# Side-chain swaps in an antibody Fv against a zinc-finger protein

The target was a transcription factor zinc-finger domain-containing protein from Gammaproteobacteria.

Target sequence: MSCPLCGNTNALEDLSFGGGLRIYCEPCGGFYRISTTLNALADGKAYDTERTRARLKKKRETDKLEDQEPALGAEDKDLLVEPN

Starting Fv, with the heavy chain (HC) and light chain (LC) each numbered sequentially: VH: EVQLLESGGGLVQPGGSLRLSCAASGFTLSDYVMSWVRQAPGKGLEWVSSIDDELGNTYYADSVKGRFTISRDNSKNTLYLQMNSLRAEDTAVYYCARHPSRDGYSGSAIRVWGQGTTVTVSS VL: QAVLTQPASLSASPGASASLTCTLRSGISVSNSFIYWYQQKPGSPPQYLLRYFLDSYKQQGSGVPSRFSGSKDASANAGILLISGLQSEDEADYYCMIHGINSIVFGGGTKLTVL

Predicted structure:
Amino acid sequence: MSCPLCGNTNALEDLSFGGGLRIYCEPCGGFYRISTTLNALADGKAYDTERTRARLKKKRETDKLEDQEPALGAEDKDLLVEPN
Amino acid sequence: EVQLLESGGGLVQPGGSLRLSCAASGFTLSDYVMSWVRQAPGKGLEWVSSIDDELGNTYYADSVKGRFTISRDNSKNTLYLQMNSLRAEDTAVYYCARHPSRDGYSGSAIRVWGQGTTVTVSS
Amino acid sequence: QAVLTQPASLSASPGASASLTCTLRSGISVSNSFIYWYQQKPGSPPQYLLRYFLDSYKQQGSGVPSRFSGSKDASANAGILLISGLQSEDEADYYCMIHGINSIVFGGGTKLTVL
């Protein structure tokens, strides 16, 4: 599948509830999640790839997650930009 | 200190109704994805229903859709399963289950289980 | 066809290893799935053991001994729970689980006997 952050066609999606996503994308640092709310807000928009990768990297370094993947939620809607 | 305590099970006739409760302590229930999982006597685990922590969206196994309703009351920190139109195949121990605290999203293990409450559907 | 298939029973000797399989239905690739494992002893609720996606993306449950490990057999489309150094306390039912679209799916369970 195509990574929603960077367009990598070798990304993998693990199945999940509702409209939320769990994606494995190596250029984006491995596994990450997008909440149902953020995924809905992203309709018709794009993610700022470099800012999003930087935020994911920071979340991986600072959060003590019970699961091993960082999550993007509604609070991360500032990462959404108009598509080119 | 985190605990889940199910109640409300019992003997009921086919076509009847029951409401199961799961009292949560040691955490705020609405911060977590919560599930009901059942186990018929001598059988395996079967997922029944979930409610997510983000928008409160609900999900159901095909075997219970239209008959069962998962809900929560945040003021009582309690999860519910309303079971209508009960059938003999609904006979099981019903477990309340908590997933890790995550922003509205799956991929998480079921880490906390209650002791279960028994529902018997019989004439 | 069941979504997840586990053998109904398995026996192994103390100190040996047991390899418990969880085969995914045709159309669902084990390569795209976290496989979750649970242990259940008689009269008790299940307990989370571990999950496995890749060696770099795995998680051991809290307090679960390292002799429990996960892997996959891509050619068989199966997740694997390996229990090494079997002890009598490992006698239990073992369930695999995956997430589906808007659902959770358990395997039928394997009863492990340690003789």

Nothing was measured at the bench, and all structures and effects on binding are a model's predictions.

## Round 1: HC Arg111 and LC Ile101

Swapping HC arginine 111 to valine and LC isoleucine 101 to histidine was predicted to weaken binding. In the starting design, Arg111 had formed a salt bridge with target Asp67 and a hydrogen bond to the Glu66 backbone, while Ile101 lay against target Leu15. The variant had no reliable pose. Valine cannot pair with an acid, which may have contributed, but neither swap was tested alone. The starting design remained the template.

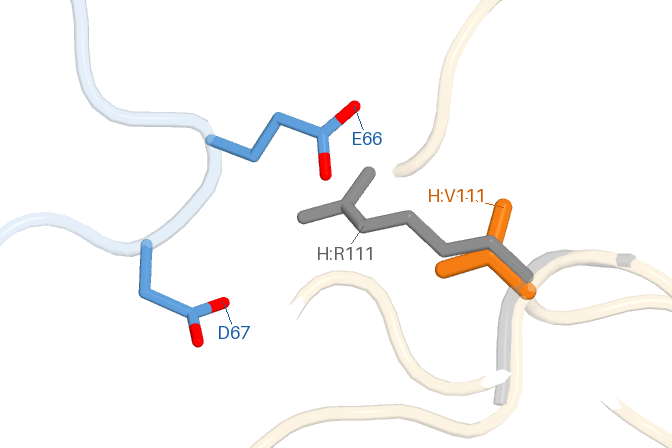
HC arginine 111 to valine, overlaid on the earlier pose near target Glu66 and Asp67, with the old side chain gray, the new one orange and target residues blue. Here and below, any dashes link polar atoms that lie close in one sampled model; a bond that most other predictions lack is treated as absent in the text.

## Round 2: LC Phe34

With LC phenylalanine 34 changed to valine, predicted binding was weaker. This CDR-L1 ring had rested on target Arg22 and Phe31. The model could not place the variant confidently, but a short, branched side chain probably lacked the reach to cover that surface.

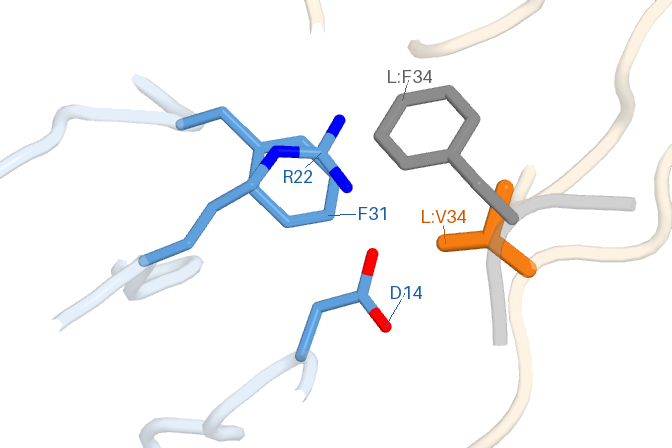
LC phenylalanine 34 to valine, with target Asp14, Arg22 and Phe31.

## Round 3: HC Tyr59 and Arg102

Two HC swaps, tyrosine 59 to tryptophan and arginine 102 to tryptophan, together scored below the template. Tyr59 in CDR-H2 had covered target Phe17 and Gly18, whereas Arg102 in CDR-H3 had no stable partner. The new pose was uncertain. Crowding at the first site and lost positive charge near the target's acidic loop at the second were both plausible causes.

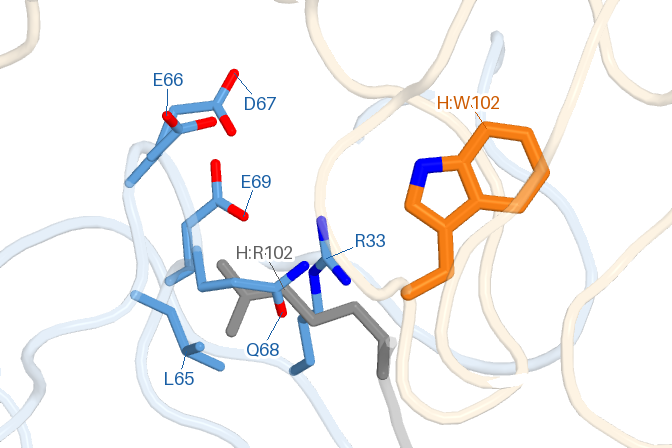
HC arginine 102 to tryptophan, with target Arg33 and Leu65 through Glu69.

## Round 4: LC Arg51 and Asn102

Changing LC arginine 51 to histidine and LC asparagine 102 to tyrosine was predicted to impair binding. Framework Arg51 had made salt bridges with target Asp67 and Glu69, despite lying near the target's positive Arg22. Asn102 had hydrogen-bonded to the backbones of target Ser16 and Gly18. No dependable pose emerged, but the shorter, mostly neutral histidine probably suited the acids poorly, and tyrosine may have crowded the loop.

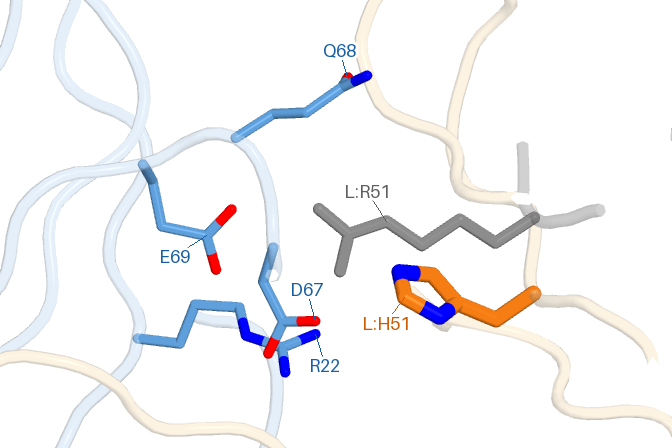
LC arginine 51 to histidine, with target Arg22, Asp67, Gln68 and Glu69.

## Round 5: HC Gly107

The swap of HC glycine 107 to glutamine was predicted to be harmful. The glycine's backbone had hydrogen-bonded to target Arg22. Adding a side chain may have crowded that bond or reshaped CDR-H3, although the modelled complex was too uncertain to tell.

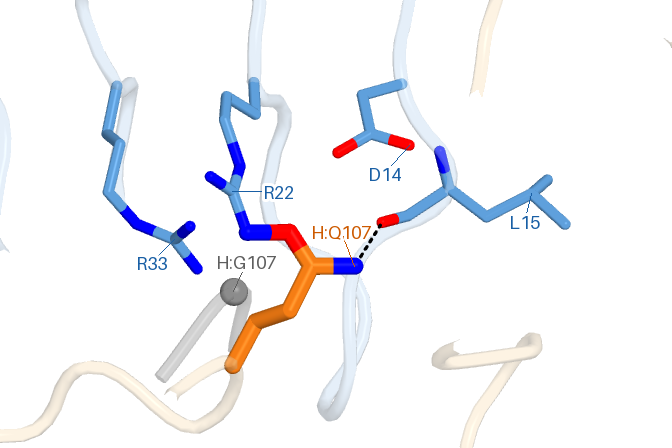
HC glycine 107 to glutamine, with target Asp14, Leu15, Arg22 and Arg33.

## Round 6: HC Tyr59 and LC Ser103

HC tyrosine 59 to glutamate, paired with LC serine 103 to glutamate, gave weaker predicted binding. Tyr59 had lain over target Phe17 and Gly18, and Ser103 had only grazed that phenylalanine. The new contacts could not be established, but carboxylates were probably poor neighbours for a nonpolar ring.

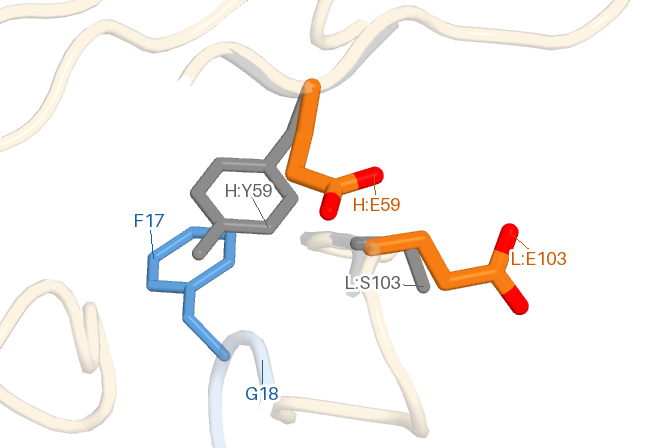
HC tyrosine 59 and LC serine 103 to glutamate, overlaid on the earlier pose near target Phe17 and Gly18.

## Round 7: LC Gly100

Changing LC glycine 100 to serine was predicted to weaken binding. This CDR-L3 glycine had merely brushed target Leu15 and Ser16, and the variant's placement was unreliable, so contacts did not explain the result. The loop may have needed backbone angles that favor glycine.

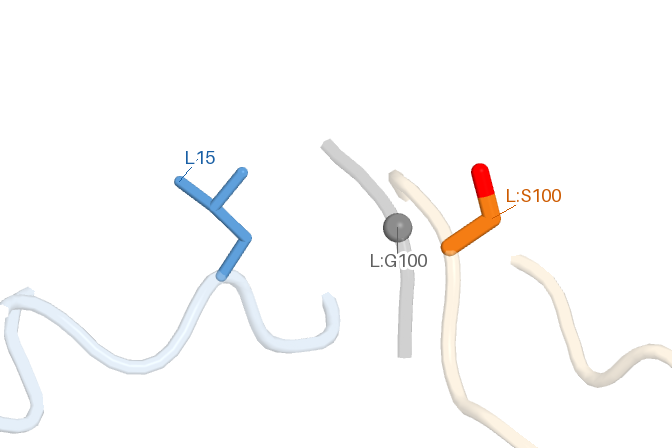
LC glycine 100 to serine, with target Leu15.

## Round 8: HC Ser50

HC serine 50 to arginine scored below the template. The small CDR-H2 serine had sat directly against target Phe17. With no trustworthy pose for the variant, a likely reading was that the long, charged arginine did not fit beside the ring.

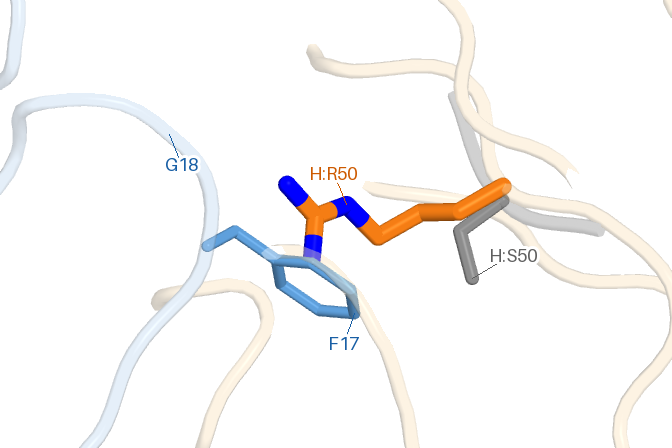
HC serine 50 to arginine, overlaid on the earlier pose near target Phe17 and Gly18.

## Round 9: HC Tyr105 and LC Ile104

Together, HC tyrosine 105 to phenylalanine and LC isoleucine 104 to tryptophan were predicted to impair binding. Tyr105 had leaned on target Ser16, Arg22 and Arg33, and Ile104 on target Phe17. The variant settled into no clear pose. Extra bulk beside target Phe17 seemed a likelier problem than the missing hydroxyl, but the two were not separated.

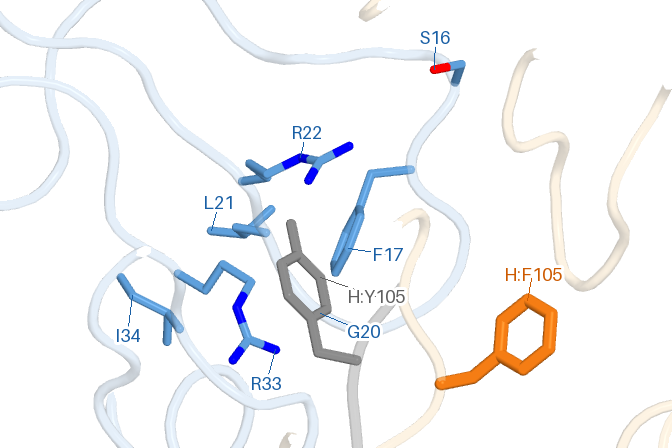
HC tyrosine 105 to phenylalanine, with target residues including Ser16, Phe17, Arg22 and Arg33.

## Round 10: HC Ser108

Swapping HC serine 108 to glycine was predicted to be harmless, scoring about level with the template. A faint contact with target Asp67 disappeared. Elsewhere, HC Val33 and Trp47 gained packing against target Phe17, while HC Ser106 lost its hydrogen bond to that residue's backbone. Such gains and losses apparently cancelled, and the swap was not kept.

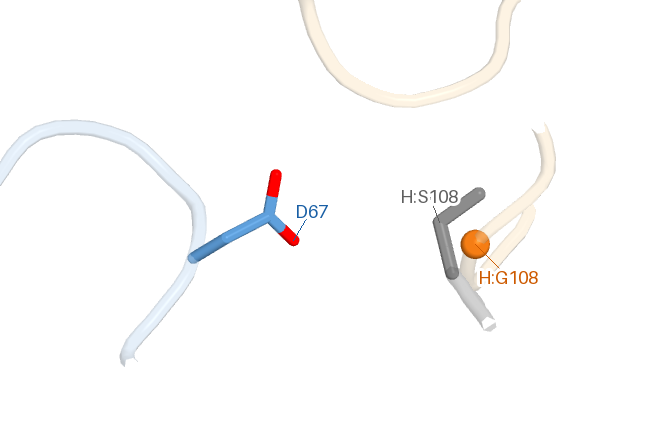
HC serine 108 to glycine, with target Asp67.

## Round 11: HC Leu55 and Pro100

With HC leucine 55 changed to glycine and HC proline 100 to glycine, predicted binding was stronger. HC position 55 had no lasting target contact before or after. Pro100 had rested against target Glu66, whereas Gly100 made backbone-to-backbone hydrogen bonds with target Glu66 and Asp67. Glycine offers flexibility and an amide hydrogen that proline lacks, which probably helped CDR-H3 follow the acidic loop, though the swap was not isolated.

The pose also shifted. HC Tyr32 met target Leu65, HC Ser101 met target Asp67, and HC Arg102 formed a salt bridge with target Asp63. In exchange, HC Ser106 let go of target Phe17, and HC Arg111 lost its hydrogen bond to target Glu66. This variant became the template.

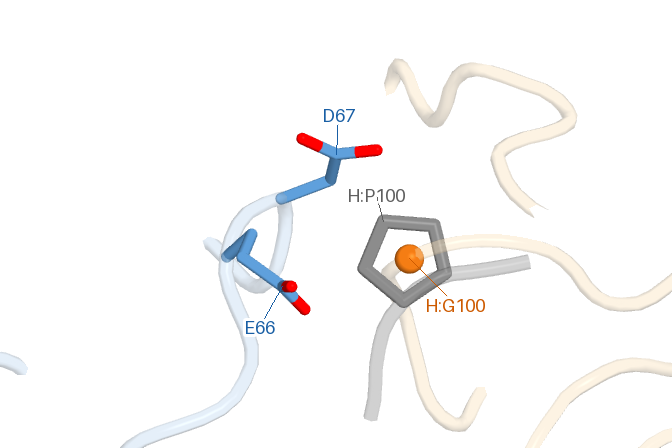
HC proline 100 to glycine, with the old binder overlaid on the new pose near target Glu66 and Asp67.

## Round 12: HC Tyr105

HC tyrosine 105 to serine left predicted binding essentially unchanged. In the shifted pose, the tyrosine had only skimmed target Phe17, Gly18, Arg22 and Arg33. Serine sat against that last arginine and hydrogen-bonded to it, while HC Tyr59 gained contact with target Phe17. These contacts seemed to make up for the loosely held ring, and the template kept its tyrosine.

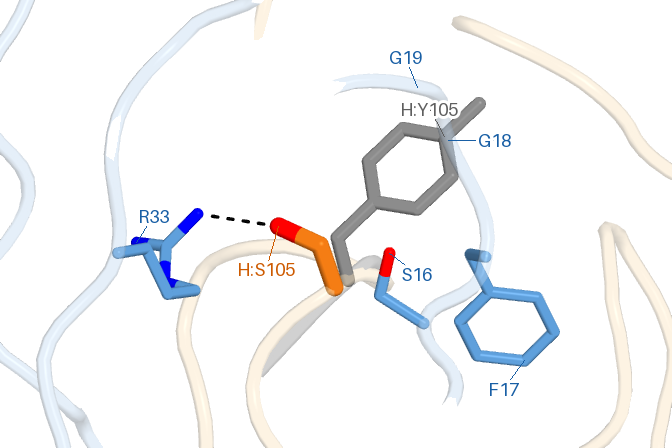
HC tyrosine 105 to serine, with target Ser16 through Gly19 and Arg33.

## Round 13: HC Gly100 and LC Phe34

Changing HC glycine 100 to proline and LC phenylalanine 34 to methionine was predicted to be harmful. Proline lost the backbone hydrogen bonds to target Glu66 and Asp67. The pose moved, separating HC Tyr32 from target Leu65 and HC Arg102 from target Asp63 and Leu65. Met34 still lay against target Phe31, and its backbone gained a hydrogen bond to target Asp14, so proline was the likelier cause. Neither swap was kept.

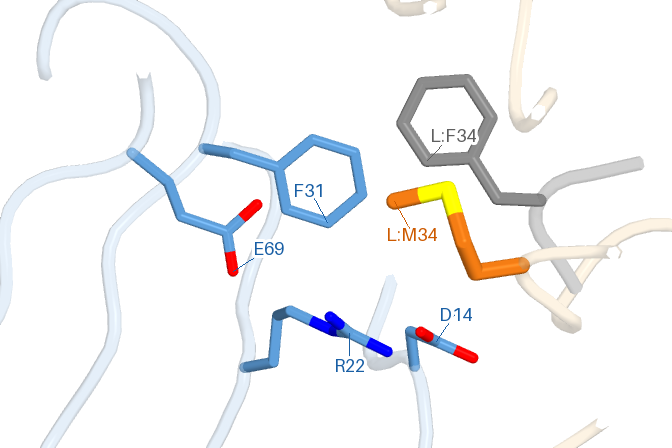
LC phenylalanine 34 to methionine, with target Asp14, Arg22, Phe31 and Glu69.

## Round 14: LC Ser33

LC serine 33 to histidine was predicted to strengthen binding. The CDR-L1 serine had made no consistent contact, but histidine reached target Leu15 and Ser16 and hydrogen-bonded to the latter. Its larger, polar ring probably suited this mixed surface. HC Ser106 also settled against target Ser16. These gains apparently outweighed LC Phe53 leaving target Tyr24 and LC Arg51 nearing the like-charged target Arg22. His33 joined the template.

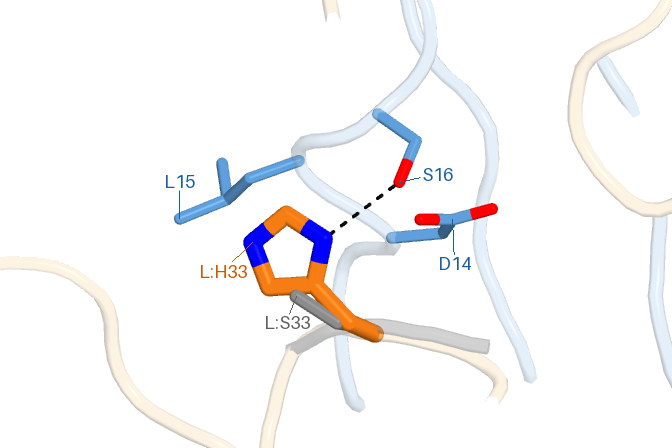
LC serine 33 to histidine, with target Asp14, Leu15 and Ser16.

## Round 15: HC Ser108 and LC Arg51

HC serine 108 to threonine, combined with LC arginine 51 to histidine, scored far below the template. Thr108 preserved the packing against target Asp67, but His51 lost the salt bridge and hardly reached that residue. LC His33 also lost its contact with target Leu15 and its hydrogen bond to target Ser16. A new salt bridge between HC Arg98 and target Glu66 evidently did not compensate. As in round 4, losing LC Arg51 was a likely cause, though never tested alone.

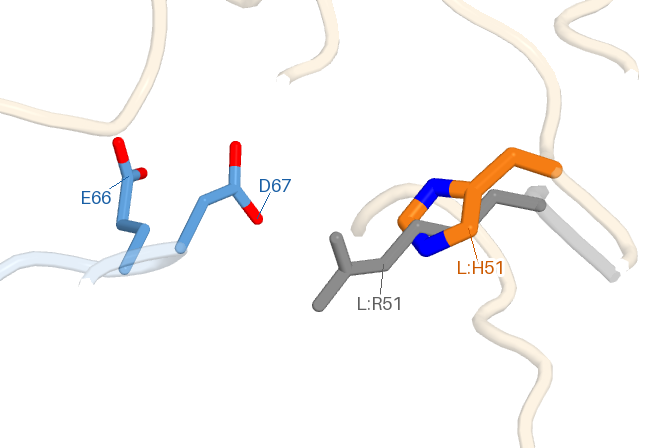
LC arginine 51 to histidine, with target Glu66 and Asp67.

## Round 16: HC Ser101 and LC Asn32

After swaps of HC serine 101 to isoleucine and LC asparagine 32 to aspartate, predicted binding was much weaker. Ser101 had sat against target Asp67, and Asn32 had hydrogen-bonded to the backbones of target Glu13 and Leu15. No convincing pose was found. Aspartate lacks asparagine's side-chain hydrogen-bond donor and may have been repelled by nearby acids, while isoleucine may have crowded target Asp67.

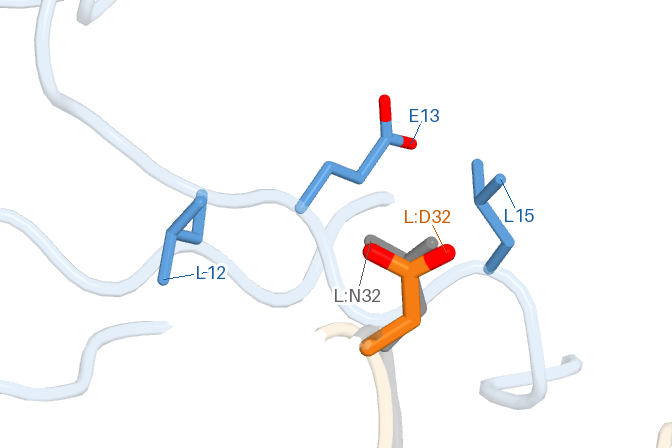
LC asparagine 32 to aspartate, with target Leu12, Glu13 and Leu15.

## Round 17: LC Phe34 and Leu54

Changing LC phenylalanine 34 to methionine and LC leucine 54 to proline was predicted to improve binding. Both positions kept their partners, Met34 on target Phe31 and Pro54 on target Leu12 and Tyr24. Nearby, LC Phe53 regained target Tyr24, and LC Arg51 was no longer close to target Arg22. Flexible methionine may have eased the fit and proline may have steadied CDR-L2, but their separate shares were unknown. Both swaps were kept.

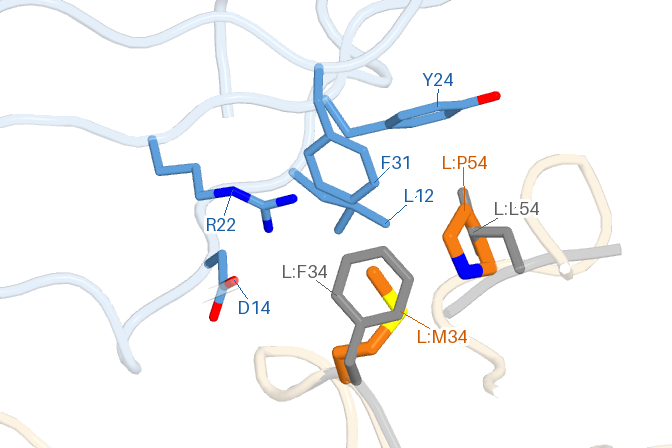
LC phenylalanine 34 to methionine and leucine 54 to proline, with target Leu12, Asp14, Arg22, Tyr24 and Phe31.

## The best design

The round 17 variant was the best overall, with predicted binding far stronger than at the start and a moderately confident modelled interface. It carried HC Gly55 and Gly100, and LC His33, Met34 and Pro54.

Final sequence: VH: EVQLLESGGGLVQPGGSLRLSCAASGFTLSDYVMSWVRQAPGKGLEWVSSIDDEGGNTYYADSVKGRFTISRDNSKNTLYLQMNSLRAEDTAVYYCARHGSRDGYSGSAIRVWGQGTTVTVSS VL: QAVLTQPASLSASPGASASLTCTLRSGISVSNHMIYWYQQKPGSPPQYLLRYFPDSYKQQGSGVPSRFSGSKDASANAGILLISGLQSEDEADYYCMIHGINSIVFGGGTKLTVL

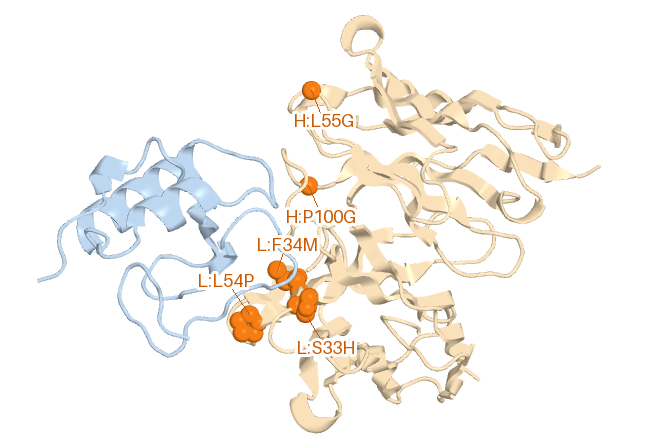
The final complex, with the target pale blue, the binder pale orange and side chains that differ from the start as orange spheres.

## What the predictions favored

At the target's acidic loop, Asp63 to Gln68, the predictions favored positive charge and an accessible backbone. LC Arg51 and HC Arg111 paired with target Asp67, HC Arg102 paired with target Asp63, and HC Gly100 supplied backbone hydrogen bonding.

Along target Glu13 to Ser16, they favored polar side chains able to hydrogen-bond, namely LC Asn32 and His33. The histidine was the only gain traced to a single swap. On target Leu12, Tyr24 and Phe31, they favored nonpolar and aromatic cover from LC Met34, Phe53, Pro54 and Tyr57. HC positions 105 and 108 tolerated smaller residues without benefit.

Single swaps argued against valine at LC 34, arginine at HC 50, glutamine for HC Gly107 and serine for LC Gly100. Paired swaps suggested, less firmly, avoiding proline at HC 100, aspartate at LC 32, isoleucine at HC 101, extra bulk or charge beside target Phe17, and the loss of arginines facing the acidic loop.